Fitting a helical minibinder to a hemerythrin-like domain

How does a small protein hold a surface that is oily in the middle and charged at the edges? That is the problem posed by this hemerythrin-like domain-containing protein from Rhodospirillales. Its helices expose aromatic and aliphatic side chains, bordered by glutamates, histidines and a short loop. A binder must cover the former without stranding the polar groups nearby. All structures and binding changes here are computed, and none has been confirmed by measurement.

The target sequence: MSAYEWTPDLSVGDAEIDHDHRELFRLFHLLEGGDPSEDLLGDIIGRLESYARTHFDREEALLRQYGYPDFDEHVKGHRLFIEWLDAVRNTYARSVETPFEIGATVNQFLGEWLVHHVQHEDLRYRDFIAAHKGGDE

The starting binder: MSFFNKLLEFMKKGLKIINKLADGDEDASEEELEKYVELYEELAEESDNPKLVEIGLKLFLIVAKPIKEKKEKKKQ

Co-folded model of the target and the binder:
């Protein structure tokens, strides 16, 4: 059983964001499932970057809509994650010897990052959004 | 800034050092890599999540190894 699975305890109270989080965990598990070829690893990293950008755009729009006080710090985290993924991809393109080790280590980091990001940063806005929604209507 | 944001920024800078080595920039040296390992170790000592920092260091070393070996081979 993977330590990096989405569970209902990770819900932020928004169906689209919860779906995005589940899909990010799913992409993470594709790397866990085997010995990725060089082509597969590059594809998965590219898909993670693309999906993360789309997900972050949705999440940022939600947080802006509700006036989340820590919006700038949250966005900075998203920008740093994307920039880091891009740096890994560029570095991977220059390294030809150890795609499996790179893939496995990237996968370990993504799992730890994703769980922490959802548990500690996204759940922080969950409480804010719940309080704001309760007063909104 | 959160710890994870600090770590991500730090790791990105480390990958830039590796990319300089891959581009043949001789000023990007083994000394710079070794200094960066020390900085990873310092960050792990200050961290609430040293496991994540150690994974970051592992990735840094894995990516740097074949580029460093290629550069040493060229000098021979």
């Amino acid at each position: 059983m993977s330590a990096y699975e989405w569970t209902p305890d990770l819900s932020v109270g928004d169906a689209e964001i919860d779906h995005d989080h589940r899909e990010l965990f799913r992409l993470f598990h594709l790397l866990e499932g085997g010995d990725p070829s060089e082509d597969l690893l590059g594809d998965i990293i590219g898909r993670l970057e693309s999906y993360a950008r789309t997900h972050f755009d949705r999440e940022e729009a939600l947080l802006r809509q509700y006036g989340y006080p820590d919006f700038d710090e949250h966005v900075k985290g998203h920008r740093l994650f994307i920039e880091w993924l891009d740096a890994v991809r560029n570095t991977y393109a220059r390294s030809v010897e150890t795609p499996f080790e790179i893939g496995a280590t990237v996968n370990q980091f993504l799992g730890e990052w994703l769980v922490h990001h959802v548990q500690h940063e996204d759940l922080r806005y969950r409480d804010f959004i719940a309080a704001h929604k309760g007063g909104d209507e | 800034m959160s710890f994870f944001n600090k770590l991500l920024e730090f790791m990105k800078k480390g990958l830039k050092i590796i990319n300089k080595l891959a581009d043949g920039d001789e000023d990007a040296s083994e000394e710079e890599l070794e200094k960066y390992v020390e900085l990873y170790e310092e960050l792990a000592e200050e961290s609430d999540n040293p496991k994540l920092v150690e994974i970051g260091l592992k990735l840094f070393l894995i990516v740097a190894k074949p580029i460093k070996e290629k550069k040493e081979k060229k000098k021979q």

The 76-residue binder meets the target mainly through its first and third helices. Each variant is built on the template, the best design so far. Replaced residues are always the binder's, and the partners they touch are the target's.

1. Phe4→Thr, Leu52→Phe and Leu59→Val alter residues that rest, respectively, on Trp113 and His116, on Phe109 and Glu112, and on Trp84, Thr105 and Val106. Judged against the template, they confer diminished predicted binding. No reliable pose emerges. Shorter side chains may leave gaps while the new ring crowds its neighbours, but the effects cannot be separated.

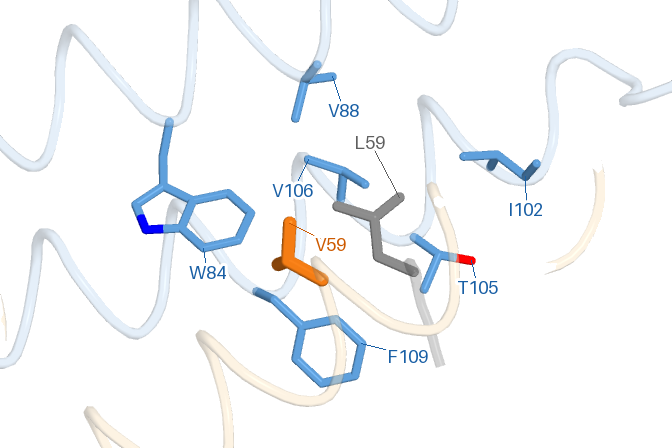
Leu59→Val near the target's Trp84, Thr105 and Val106, with the old side chain gray, the new one orange and target residues blue. Only one of the repeated predictions is pictured each time, with dashes for its possible hydrogen bonds; a bond that most other predictions lack is treated as absent in the text.

2. Leu8→Ile changes a residue nestled among Leu80, Phe81, Trp84, Phe109 and Trp113. With it come Ile55→Val, against Gln108, Phe109 and Glu112, and Val63→Thr, against Thr91 and Ile102. Predicted affinity falls, and the binder's placement becomes uncertain. Even an isomer may matter, since isoleucine branches closer to the backbone than leucine and fills space differently.

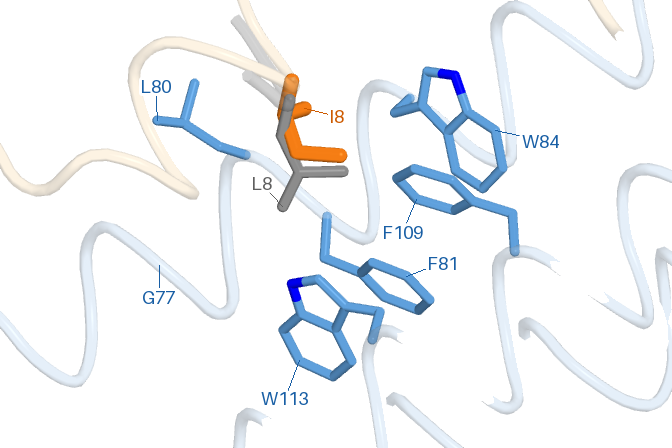
Leu8→Ile amid the target's Leu80, Phe81, Trp84 and Phe109.

3. Asn5→Val, Leu15→Ser and Lys74→Ala come together. Asn5 hydrogen-bonds to Glu73 and touches Leu80, Leu15 covers Ala87, Val88 and Thr91, and Lys74 has no steady partner. The set makes for a worse binder in the model, with no dependable pose. A small, polar serine in place of Leu15 is a plausible cause.

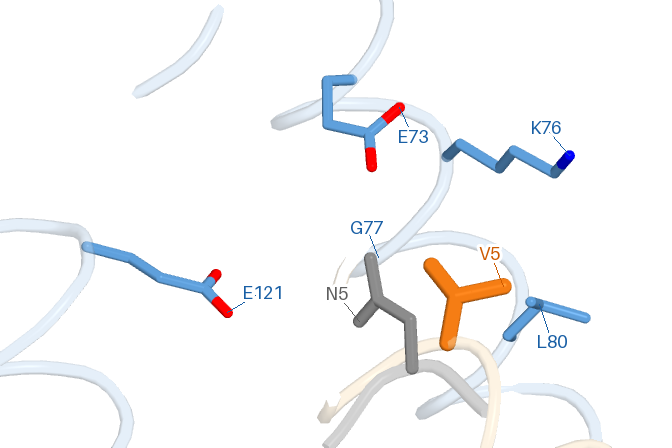
Asn5→Val beside the target's Glu73, Lys76 and Leu80.

4. Three changes are made to the first helix: Leu7→Pro, Met11→Leu and Ile18→Thr. Leu7 touches Phe109, Met11 spans Trp84 and Phe109, and Ile18 grazes Thr91. The predicted outcome is a decline, and the complex is left unresolved. Proline lacks the amide hydrogen that a helix relies on, making it the natural suspect.

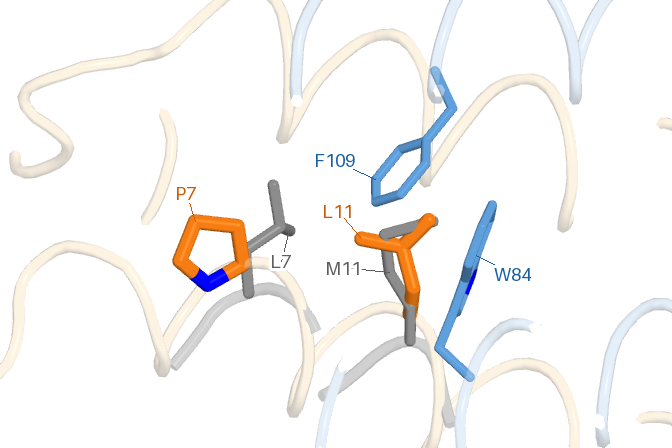
Met11→Leu and Leu7→Pro with the target's Trp84 and Phe109.

5. Phe4→Lys replaces the ring lying on Trp113 and His116, and Leu52→Met alters the contact with Phe109 and Glu112. Modelled with the target, this variant is seemingly a weaker binder. With no trustworthy pose, there are no new contacts to explain why.

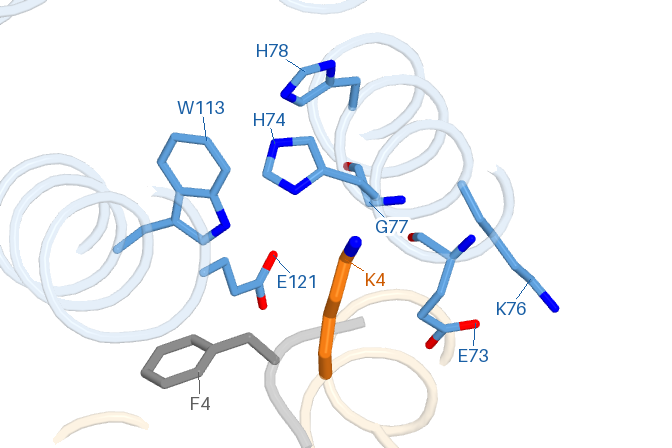
Phe4→Lys, laid onto the template's pose, near the target's Glu73, Trp113 and Glu121.

6. Ala22→Tyr, Pro66→Asp and Glu69→Met face the target's loop region. Ala22 only brushes Arg94, Pro66 leans on Glu97, and Glu69 sits near that same negative charge. Together they confer improved predicted binding, and the variant becomes the template. Tyr22 lies against Arg94, and Met69 against Glu97. Asp66 hydrogen-bonds to the backbone of Val96, Glu97 and Thr98, and to Thr98's side chain. Elsewhere, the binder's Lys65 gains a salt bridge to Glu101. A carboxylate suits a loop's exposed amides, and removing a repulsion probably helps too, though credit is shared.

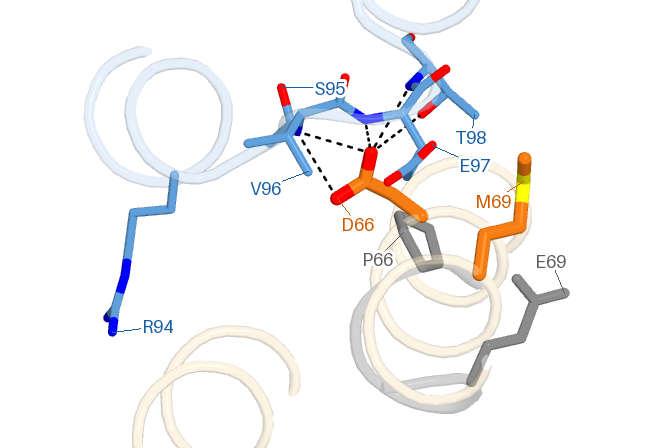
Pro66→Asp and Glu69→Met along the target's loop from Ser95 to Thr98.

7. Asn19→His, Leu52→Asn and Leu59→Ile follow. Asn19 now just skims Thr91 and Arg94, Leu52 sits on Phe109 and Glu112, and Leu59 meets Ile102, Thr105 and Val106. Computed affinity falls sharply, with no convincing pose. A polar amide at position 52 seems a poor partner for Phe109's ring.

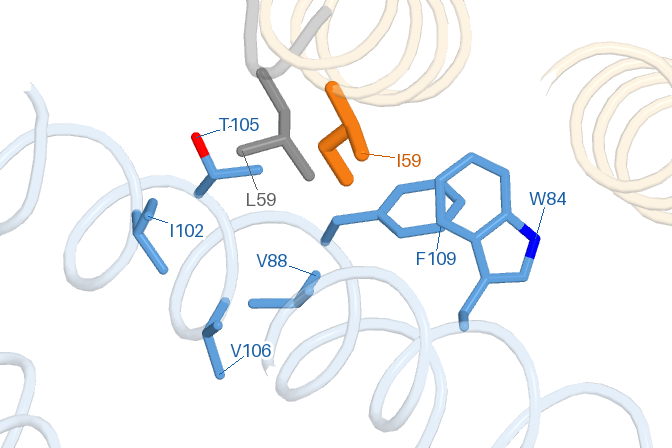
Leu59→Ile facing the target's Ile102, Thr105 and Val106.

8. Met11→Val shortens the residue touching Trp84 and Phe109, while Asp66→Asn and Met69→Asn alter the loop anchor and the contact with Glu97. The model finds a much worse binder and cannot place it securely. Valine has less reach than methionine, and asparagine keeps aspartate's shape without its charge, so either end of the interface could suffer.

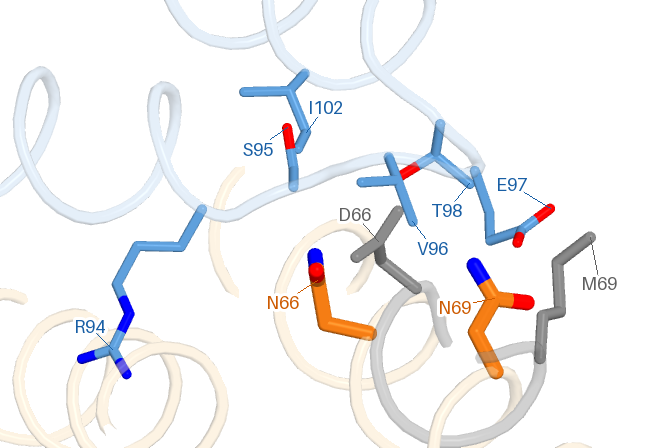
Asp66→Asn and Met69→Asn, laid onto the template's pose, beside the target's Val96, Glu97 and Thr98.

9. A single change, Asp66→Thr, is made to the residue bonded to Val96, Glu97 and Thr98. The predicted result is a decline. Thr66 touches only Pro99, the hydrogen bonds vanish, and the binder's Lys73 leaves Glu97. This isolates position 66 and suggests that one hydroxyl cannot do the carboxylate's job.

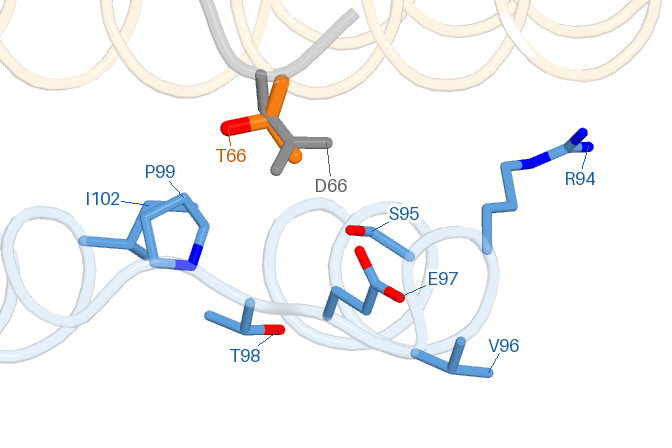
Asp66→Thr near the target's Glu97, Thr98 and Pro99.

10. Asn5→Asp, Ile18→Leu and Asp23→His change a contact with Leu80, a glancing one with Thr91 and a salt bridge with Arg94. The modelled variant appears far weaker and has no settled pose. It plausibly pays twice, placing a negative charge near the target's Glu73 and removing one that complements Arg94.

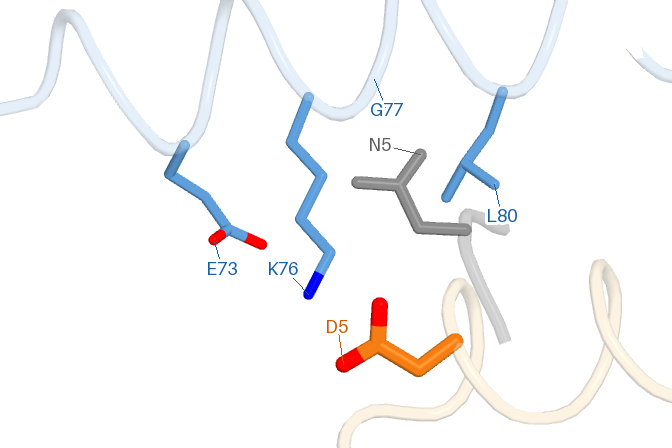
Asn5→Asp, laid onto the template's pose, near the target's Glu73, Lys76 and Leu80.

11. Phe4→Glu alone replaces the ring now resting on Glu112, Trp113 and His116. It confers improved predicted binding and is carried forward. Glu4 touches His116 and hydrogen-bonds to both the side chain and backbone of His117. The binder's Asn19 and Asn49 also gain hydrogen bonds, to Arg94 and Glu112. Bonding to histidine apparently outweighs the repulsion from nearby Glu121. The earlier threonine and lysine lack this carboxylate, although neither was tried alone.

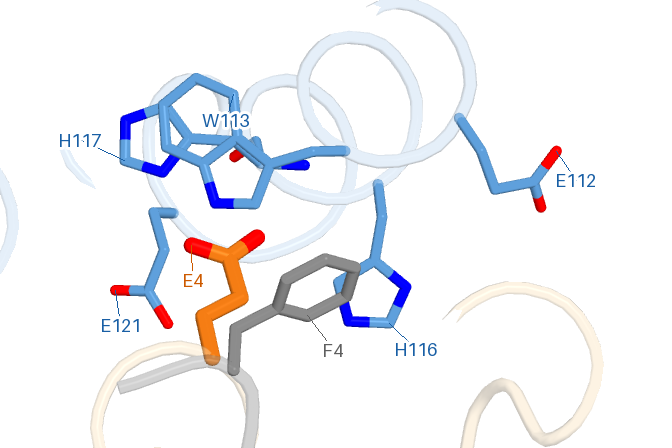
Phe4→Glu near the target's Trp113, His116, His117 and Glu121.

12. Leu8→Phe enlarges the residue on Leu80, Phe81 and Trp84. Tyr22→Phe removes a hydroxyl beside Arg94, and Leu52→Val trims the residue on Phe109, Glu112 and Trp113. Predicted affinity drops. Yet Phe8 adds Phe109 and Trp113, Phe22 adds Ser95, and Val52 keeps its partners. Meanwhile the binder's Glu4 loses His116 and its bond to His117's backbone, and Asn49 loses Glu112. Repacking may disturb this polar edge, so touching more residues need not mean fitting better.

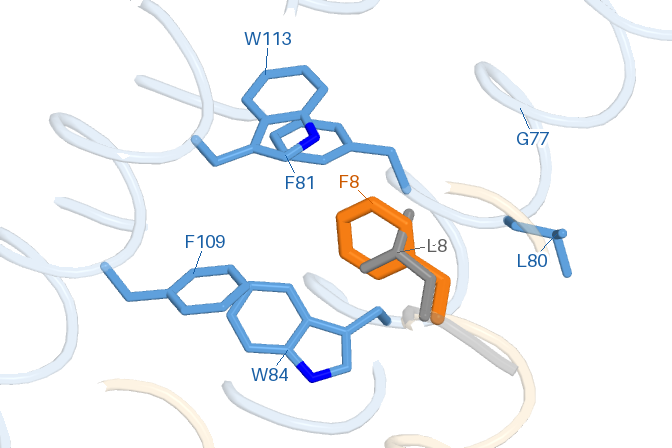
Leu8→Phe among the target's Phe81, Trp84, Phe109 and Trp113.

13. Ser2→Lys changes a residue loosely near Glu73 and Glu121, Ile55→Trp enlarges the one on Gln108, Phe109 and Glu112, and Asp66→Lys reverses the loop anchor's charge. They make for a worse binder in the prediction. Lys2 finds no stable partner, and Trp55 keeps the old ones. Lys66 bonds to Ser95 and Thr98 but not to the loop's backbone. The pose shifts and the binder's Glu4 leaves His117, so both polar anchors seem weakened.

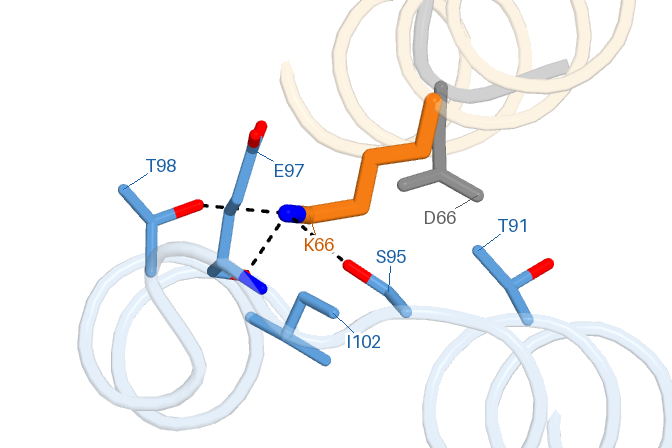
Asp66→Lys, with the old binder laid onto the new pose, near the target's Thr91, Ser95 and Thr98.

14. One change, Leu52→Ala, is made to the residue covering Phe109, Glu112 and Trp113. The computed outcome is a steep decline, with no credible pose. A methyl group probably cannot fill the space against those two rings. This loss belongs to position 52 alone, and it may help explain why every other variant replacing Leu52 also falls behind.

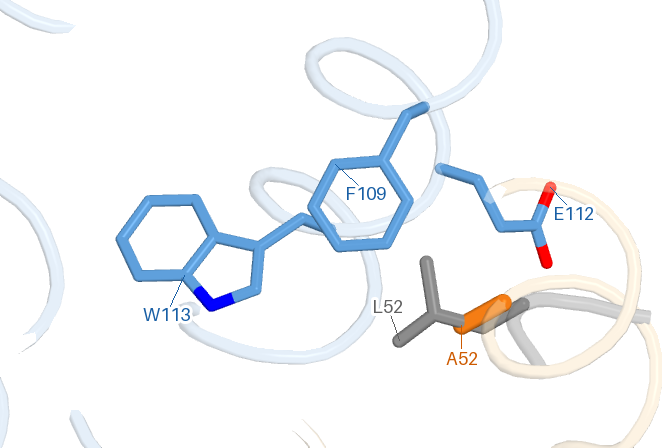
Leu52→Ala, laid onto the template's pose, against the target's Phe109, Glu112 and Trp113.

15. Lys12→Leu gives up a salt bridge to Glu83, and Lys70→Gln changes a residue that touches Val96 and bonds to Arg94's backbone. In the model this variant is a stronger binder, and it becomes the template. Leu12 lies against Glu83 and Trp84, while Gln70 keeps the lysine's contacts. Covering more tryptophan may be worth more than an exposed ion pair, though neither replacement is tested alone.

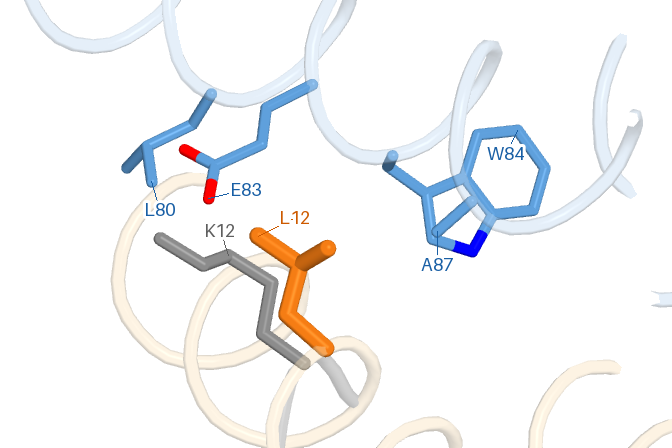
Lys12→Leu beside the target's Glu83 and Trp84.

16. Asn5→Val returns, now with Ile62→Val and Val63→Glu. Asn5 bonds to Glu73 and touches Leu80, Ile62 meets Glu101, Ile102 and Thr105, and Val63 touches Thr91 and Ile102. The set confers improved predicted binding and is kept. Val5 rests on Glu73, Lys76 and Leu80, while the binder's Ser2 bonds to Glu73. Val62 lets go of Thr105, and Glu63 hydrogen-bonds to Thr91. The binder's Glu4 trades its His116 contact and backbone bond for a bond to Trp113. Valine is evidently tolerated at position 5, which suggests that its companions caused the loss in variant 3.

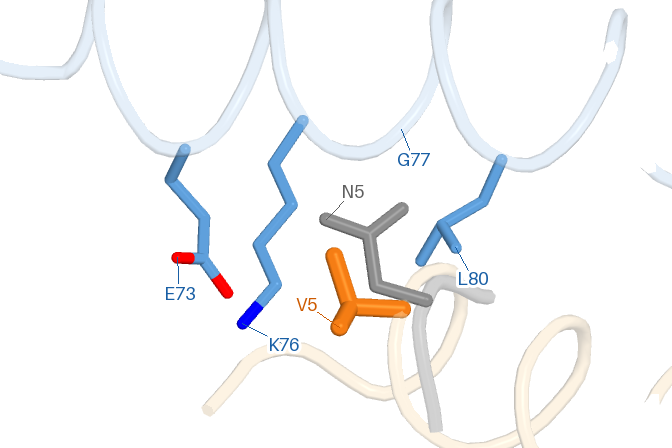
Asn5→Val with the target's Glu73, Lys76 and Leu80.

Variant 16 is the best design overall, predicted to bind far better than the start through a confidently modelled interface. It carries the replacements from variants 6, 11, 15 and 16.

The final binder: MSFEVKLLEFMLKGLKIINKLYDGDEDASEEELEKYVELYEELAEESDNPKLVEIGLKLFLVEAKDIKMQKEKKKQ

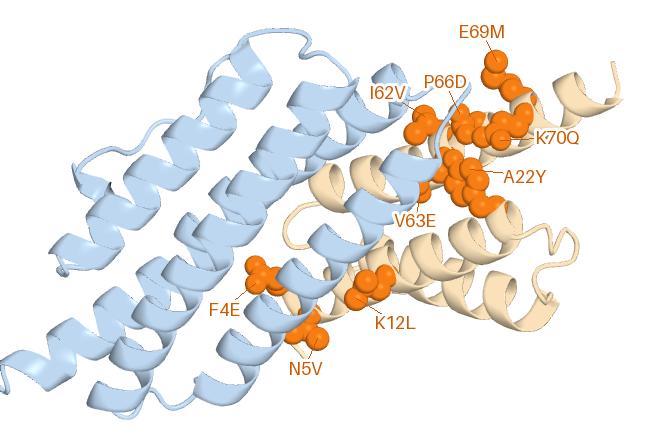
The final complex, with the target pale blue, the binder pale orange and side chains that differ from the start as orange spheres.

For this target, the predictions favor a snug nonpolar centre. The binder's Leu7, Leu8, Met11, Leu12, Leu15, Leu52, Ile55 and Leu59 cover the surface around the target's Phe81, Trp84, Phe109 and Trp113, with Leu52 the best supported individually. They also favor a carboxylate at each end: the binder's Glu4 for the target's His117 and Trp113, and its Asp66 for the loop from Val96 to Thr98. With less direct evidence, they favor the binder's Tyr22 and Asp23 beside the target's Arg94, its Glu63 at Thr91, and its uncharged Met69 by Glu97.

The predictions argue against shrinking Leu52 or removing the carboxylate at position 66. Judging from combined replacements only, they also discourage proline within the first helix, polar substitutes in the nonpolar centre, and bulkier aromatics at binder positions 8 and 55.